The target is a nuclear transport factor 2 family protein from Chloroflexota, and the sequence shown may be just one domain of it.

Target sequence: MSTIRRPLVSMLLTLAMASSAACGGGESEAPPPAPPAGPIEPGEAEIAAYLSERTMELWVVYNRYHLQGLRAFYEESYWLEEEEELRRNMAPFESRGITFTAEETSPPRQIEPGKWELKHKVSFSGGSLNMRFIYERFDGEWLLTHAETD

Starting binder, a 73-residue minibinder: NDDNFQITIRERSRGDRLTYIVIIRIRNDGRPETFTFIIKFRDDGNRRRRRRVRRRVYELAIDLAVLLSQARR

Backbone model:
Amino acid sequence: MSTIRRPLVSMLLTLAMASSAACGGGESEAPPPAPPAGPIEPGEAEIAAYLSERTMELWVVYNRYHLQGLRAFYEESYWLEEEEELRRNMAPFESRGITFTAEETSPPRQIEPGKWELKHKVSFSGGSLNMRFIYERFDGEWLLTHAETD
Amino acid sequence: NDDNFQITIRERSRGDRLTYIVIIRIRNDGRPETFTFIIKFRDDGNRRRRRRVRRRVYELAIDLAVLLSQARR
């Protein structure tokens, strides 16, 4: 069994499992479905929770070293700018089995309409760095337009 | 230990971005390896903040060099 990586993944899964009460909605369908007239605009707390979870999922994909899996998080033109840097930085980490643990260092917040900021502290054995993420909404999807060291 | 590393850091400032090119050269199992990382920050024109960012980049570069030297495949 992998020893060091499993505790970190287990902590992340535990946080996701703690919020999995929201995922139990498919169980009984006791209340009538919401009208299909159109999506209800999510409130700021709902967007913040979604982006928090989404960005933790990003680290799961990064730690699996699946470059093309990361593409789904990025706005297309930004992906084209960043793909080579991501590939370059991930290769030495993959070859040495280095994985990262991330934690939010401030709540997600809206800095402009439709533009949200998240900040993470990202740790590895013997070090850490701070990251800043900006999401913007495109056709109902939240996509990264910035992922930079803070 | 027998392994050593060398770190070269280049800073570029363009528009609202500070870009650091961190080059780490290490000998690992007798074969030299070179790693290049591109680290970006916002540049708000504040000289005190730029000094803090440079310090953080130095610290991160050392942490990465130690990590890469010790985490052998």
């Amino acid at each position: 069994m992998s020893t060091i990586r499993r505790p970190l993944v287990s902590m992340l899964l535990t946080l996701a499992m703690a919020s999995s009460a929201a995922c139990g909605g498919g169980e009984s369908e006791a209340p009538p479905p919401a009208p299909p007239a159109g999506p209800i605009e999510p409130g700021e707390a709902e967007i913040a929770a979604y982006l928090s979870e989404r960005t933790m999922e990003l680290w799961v994909v990064y730690n699996r070293y699946h470059l093309q899996g990361l593409r789904a998080f990025y706005e297309e033109s930004y992906w084209l700018e960043e793909e080579e840097e991501l590939r370059r930085n991930m290769a030495p980490f993959e070859s040495r089995g280095i994985t990262f643990t991330a934690e939010e260092t401030s709540p997600p917040r809206q800095i402009e309409p439709g533009k949200w900021e998240l900040k993470h502290k990202v740790s590895f054995s013997g070090g850490s760095l701070n990251m800043r993420f900006i999401y913007e909404r495109f056709d109902g999807e939240w996509l990264l337009t910035h992922a930079e060291t803070d | 230990n027998d392994d050593n590393f060398q770190i070269t850091i280049r800073e570029r400032s363009r528009g609202d971005r500070l870009t650091y090119i961190v080059i780490i050269r290490i000998r690992n199992d007798g074969r030299p390896e070179t790693f290049t990382f591109i680290i970006k920050f916002r540049d708000d024109g504040n000289r005190r903040r730029r000094r803090r960012v440079r310090r953080r980049v130095y610290e991160l570069a050392i942490d990465l060099a130690v990590l890469l030297s010790q985490a052998r495949r």

The site spans helix, strand and loop. On the target, a helical stretch presents acidic E82 and E85, then R88, N89, P92, F93 and R96, with I98 just beyond. Strands and nearby loops supply F124 through L129, R132, H146 and E148 through D150.

Every structure and every change in binding described here comes from computer prediction, and nothing has been measured in the lab. Each variant is compared with the parent, meaning the best design so far. The first parent is the starting binder, which cannot be placed on the target with confidence.

Would dropping the binder variant E33L from the panel mean missing a better binder?

Result: No, its predicted binding declines. The replacement trades an acid for a hydrophobic side chain in the binder's third strand. Neither version has a reliable pose, so contacts cannot explain the decline, and the parent stays.

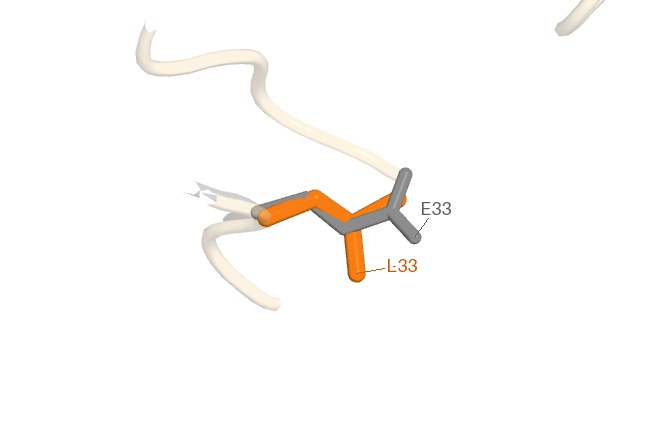
E33L, with the old binder laid onto the new pose and no target residue near enough to draw; close-ups show old side chains in gray, new ones in orange and target residues in blue. Only one of the repeated predictions is pictured each time, with dashes for its possible hydrogen bonds; a bond that most other predictions lack is treated as absent in the text.

Do I38K, L67Y and R73Q together strengthen or weaken the complex?

Result: They weaken it in the prediction. The binder gains a charge in its third strand and a bulky ring in its helix, and loses a charge at its tail. With three replacements and no dependable placement, none can be singled out. All are discarded.

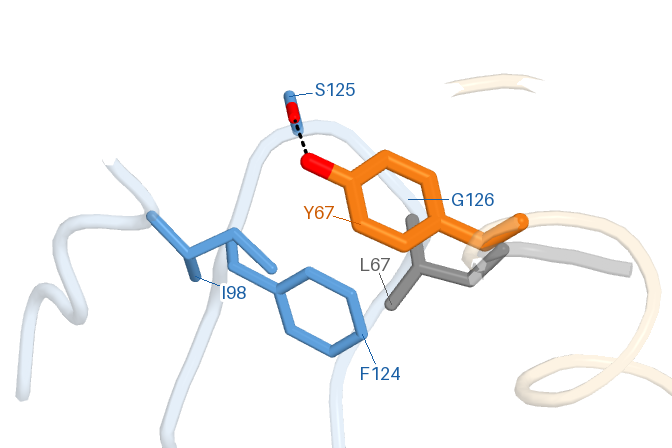
L67Y near target I98, F124, S125 and G126, with the old binder laid onto the new pose.

Does the pair F37M and K40R hurt or help binding?

Result: It is predicted to hurt. Both lie in the binder's third strand, where a flexible methionine replaces an aromatic ring and arginine keeps lysine's positive charge. The pose remains uncertain and offers no explanation, and the parent is unchanged.

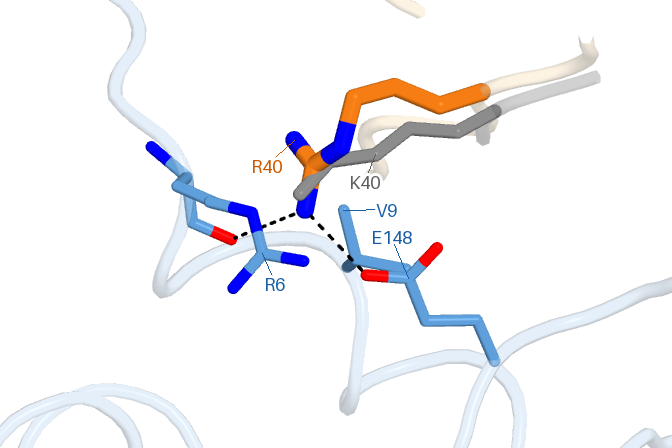
K40R near target R6, V9 and E148, with the old binder laid onto the new pose.

Is L67K likely to make the binder stickier toward the target?

Result: No, it is predicted to be less sticky. A long, charged side chain replaces a hydrophobic one in the binder's helix. Lysine is costly to bury, but without a trustworthy pose we cannot tell whether that matters here. Leucine stays.

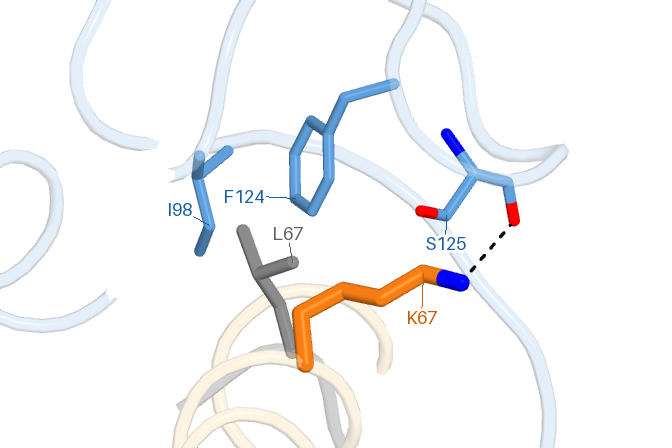
L67K near target I98, F124 and S125, with the old binder laid onto the new pose.

Could I39R cost the binder some of its grip?

Result: Yes, the modelled grip loosens. Branched isoleucine suits a strand, and arginine gives up that shape for length and charge. Once more, neither design settles clearly on the target, so the cause is unresolved and the replacement is set aside.

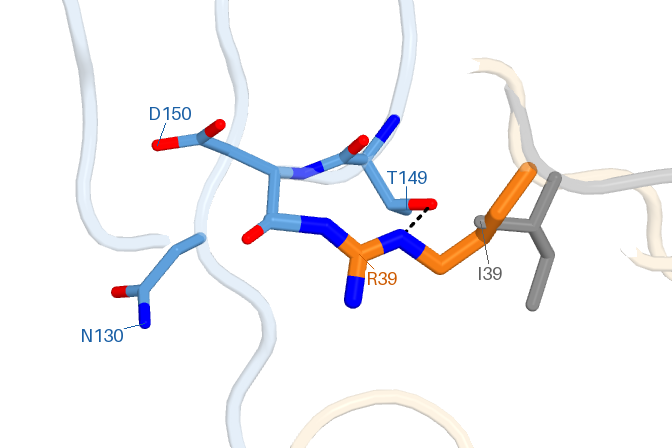
I39R near target N130, T149 and D150, with the old binder laid onto the new pose.

How do R17M and A71M change affinity for the target?

Result: They probably lower it, according to the prediction. One removes a charge from the binder's second strand, and the other enlarges a loop residue after the helix. There are no reliable contacts to compare, and the starting binder remains the parent.

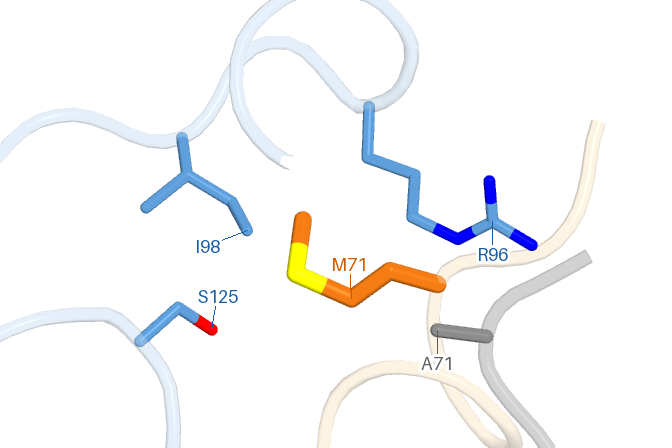
A71M near target R96, I98 and S125.

Would leaving out the variant with D29R and F41Y mean missing a better binder?

Result: Yes, it is predicted to bind better, and a confident pose appears. Y41, in the binder's third strand, rests against target T149 and D150, while R29, in a loop, makes no consistent contact. Tyrosine keeps the ring and adds a hydroxyl, which may suit this polar patch, though the two replacements cannot be credited separately.

In this pose, binder K40 forms a salt bridge with target E85, and its backbone hydrogen bonds to that of target T149. This variant becomes the parent.

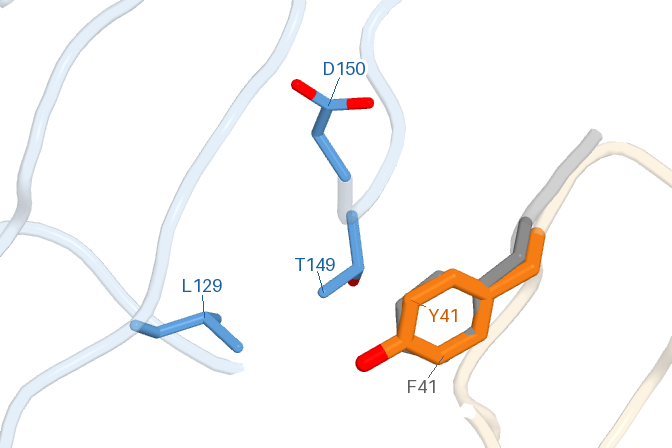
F41Y beside target L129, T149 and D150.

Is the complex strengthened or weakened by E33K with R72G?

Result: It is weakened, as modelled. In the parent, binder E33 forms a salt bridge with target R96, and binder R72, near the tail, grazes that same arginine. The variant has no reliable pose. Turning an attraction into a possible repulsion is a plausible cause, although the flexible glycine may also contribute. Neither replacement is kept.

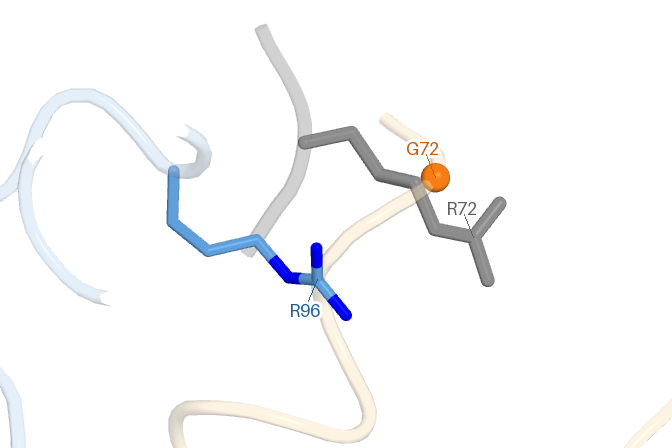
R72G near target R96, with the variant laid onto the parent's pose.

Can you say whether K40M with Y41F hurts or helps?

Result: It hurts predicted binding badly, and the pose becomes uncertain. Methionine cannot reproduce the salt bridge from binder K40 to target E85, and phenylalanine removes the hydroxyl from the ring that lay against target T149 and D150. These strand neighbors probably help anchor the binder, but their shares of the loss are unknown. The parent keeps both K40 and Y41.

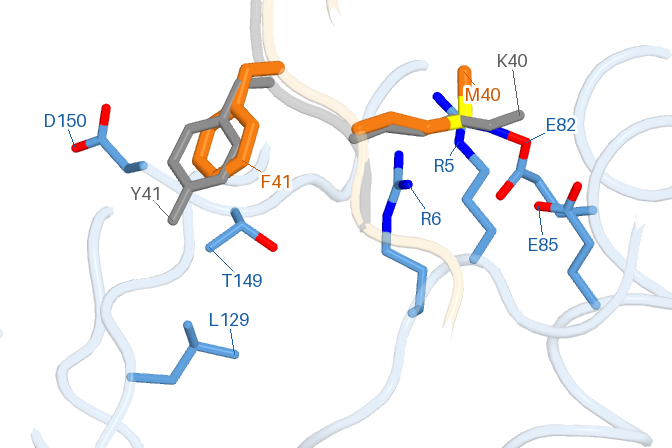
K40M and Y41F near target E82, E85, T149 and D150, with the variant laid onto the parent's pose.

Is the binder likely to be stickier with R17D?

Result: No, it is expected to be far less sticky. Binder R17, in the second strand, only brushes target H146, yet reversing its charge leaves no dependable pose. So light a contact does not explain so large a loss; an effect on overall charge or the binder's own fold is possible. Arginine stays.

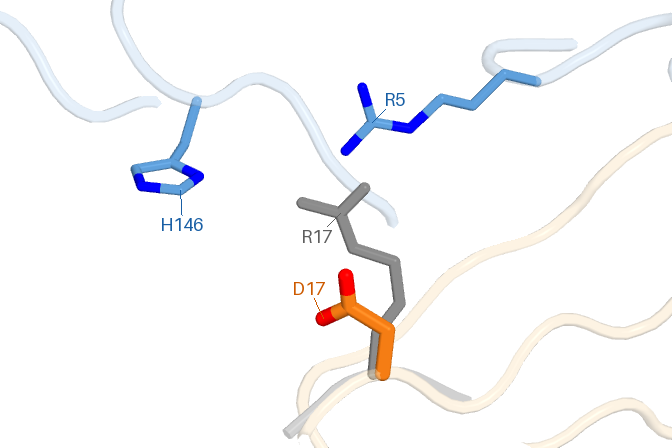
R17D near target R5 and H146, with the variant laid onto the parent's pose.

Might L67A cost the binder some grip?

Result: No, the predicted grip tightens greatly. Leucine at this helix position lies against target I98, F124 and S125, whereas alanine touches only F124. The pose shifts, however, bringing binder D63 against target G126 and binder L68 against target I98.

The smaller side chain probably lets the helix seat better, so its neighbors more than repay the lost contacts. That fits the earlier declines with large lysine and tyrosine here, though those poses were uncertain and tyrosine came with other replacements. The L67A variant is the new parent.

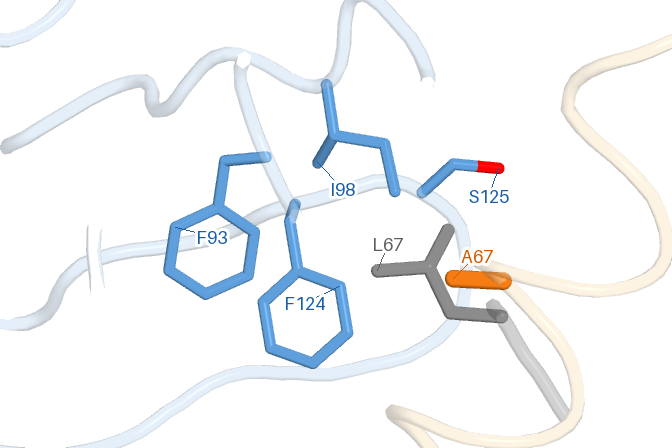
L67A beside target F93, I98, F124 and S125.

What do K40E and L60K do to affinity?

Result: They are predicted to lower it sharply, and no confident placement survives. In the parent, binder K40 pairs with target E82 and E85, so glutamate would put an acid among acids. Binder L60, in the helix, nestles against target F124 and L129, a hydrophobic surface poorly suited to lysine's charge. Either mismatch could account for the loss, and both replacements are discarded.

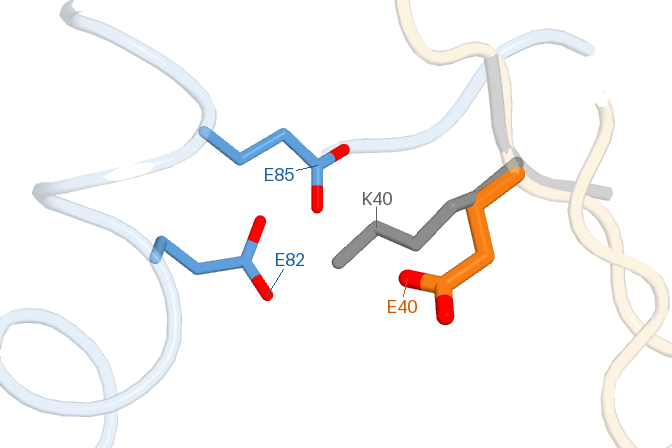
K40E near target E82 and E85, with the variant laid onto the parent's pose.

If A67G with L68V were dropped from the panel, would we miss a better binder?

Result: No, computed binding falls steeply and the pose is unreliable. Binder A67 touches target F124, while L68 lies against target P92, R96 and I98 and hydrogen bonds to R96 through its backbone. Glycine removes the methyl group, valine has less reach than leucine, and both are poorer helix formers. Either lost packing or a looser helix could be responsible, so A67 and L68 remain.

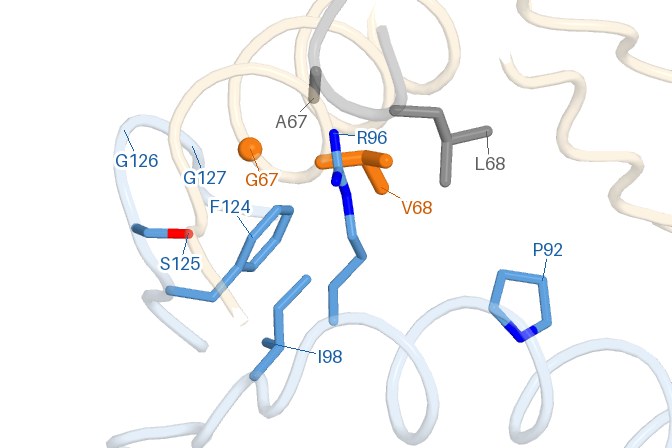
L68V and A67G near target P92, R96, I98 and F124.

Do P32I, R56Q and D63M strengthen or weaken the complex?

Result: They do neither; predicted binding is about the same. Binder position 32, in the third strand, has no lasting contact either way, and helix position 56 still only skims target D150. Further along the helix, M63 keeps the aspartate's contacts with target F124, G126 and G127 and adds S128.

As the pose shifts, binder Y41 gains a hydrogen bond to target T149, and V66 and A67 reach target G126 and S125. But binder K40 loses its backbone bond to T149, Y41 leaves D150, and L60 leaves F124. The gains and losses appear to cancel, and the parent stays.

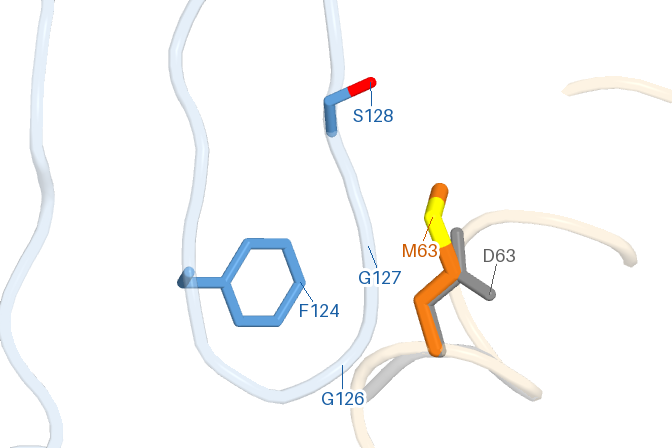
D63M beside target F124, G126, G127 and S128, with the old binder laid onto the new pose.

Are E33L, L68Q and R72L together a help or a hindrance?

Result: They are a large hindrance to predicted binding, leaving no trustworthy pose. All three binder positions meet target R96 in the parent: E33 by a salt bridge, L68 by packing and a backbone hydrogen bond, and R72 only lightly. Polar glutamine may be a poor match for target P92 and I98, but the blame cannot be isolated. None is carried forward.

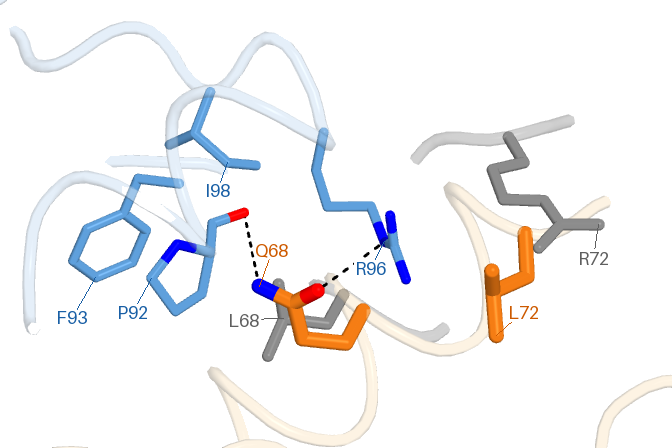
L68Q and R72L near target P92, F93, R96 and I98.

Are N28I, D44V and R56Q likely to make the binder stickier?

Result: Yes, it is predicted to be stickier. Binder N28, in the second strand, has no steady partner, but I28 lies against target R96, plausibly using the nonpolar stem of the arginine. Loop position 44 has no consistent contact before or after, and helix position 56 still just grazes target D150.

The pose shifts: binder K40 gains packing and a salt bridge with target E148, and binder R42 settles against target H146. The bridge from binder E33 to target R96 disappears, so it seems dispensable in this arrangement. I28 makes the only new direct contact among the replacements, but the gain belongs to the set, and all three are kept.

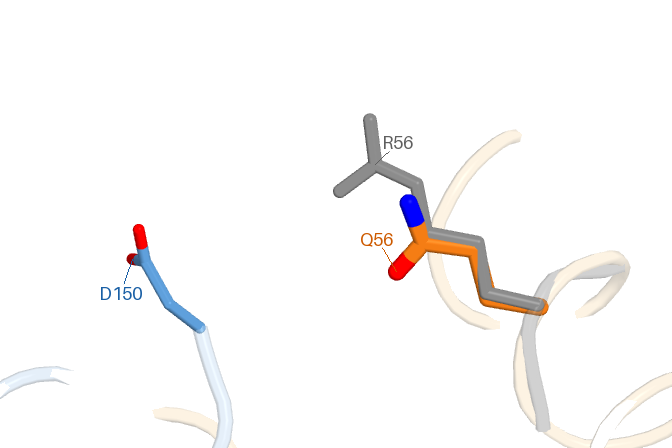
R56Q near target D150, with the old binder laid onto the new pose.

This variant is the best overall. It carries N28I, D29R, F41Y, D44V, R56Q and L67A, has a confidently modelled interface, and is predicted to bind far better than the starting design.

Final binder: NDDNFQITIRERSRGDRLTYIVIIRIRIRGRPETFTFIIKYRDVGNRRRRRRVRRQVYELAIDLAVALSQARR

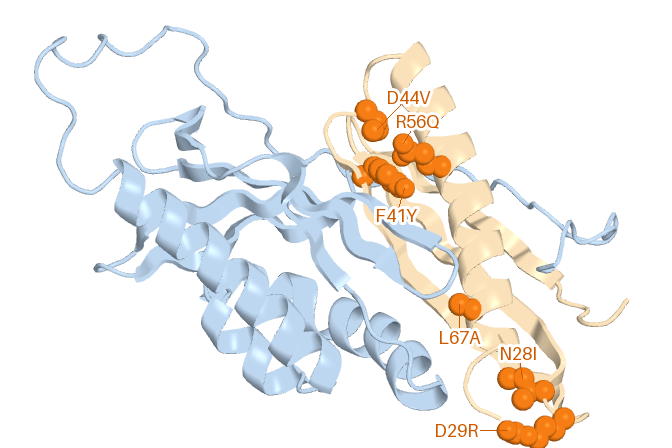
The whole final complex, with the target in pale blue, the binder in pale orange and side chains that differ from the start as orange spheres.

The predictions favor a binder that meets this target with both a strand and a helix. Along the strand, they favor complementary charges: binder K40 for target E82, E85 and E148, R42 for E148 and H146, and D43 for R132. Tyrosine suits position 41, beside target T149 and D150. The strand also offers hydrophobic side chains, with F35 and F37 covering target P92, F37 reaching F93, I38 against E85 and R88, and I39 against T149.

On the helix, they favor leucines at 60, 64 and 68 for the surface formed by target P92, F93, I98, F124 and L129, and a small alanine at 67 beside F124. Position 63 appears to tolerate aspartate or methionine. Target R96 is covered by binder I28, F35, L68 and A71, although binder R29 places a like charge nearby.

The clearest things to avoid are a large side chain at 67 and aspartate at 17. Variants that remove the positive charge at 40, put a charge at 60, pair glycine at 67 with valine at 68, or make 68 polar are also strongly disfavored in the predictions, though each of those lessons comes from replacements made in combination.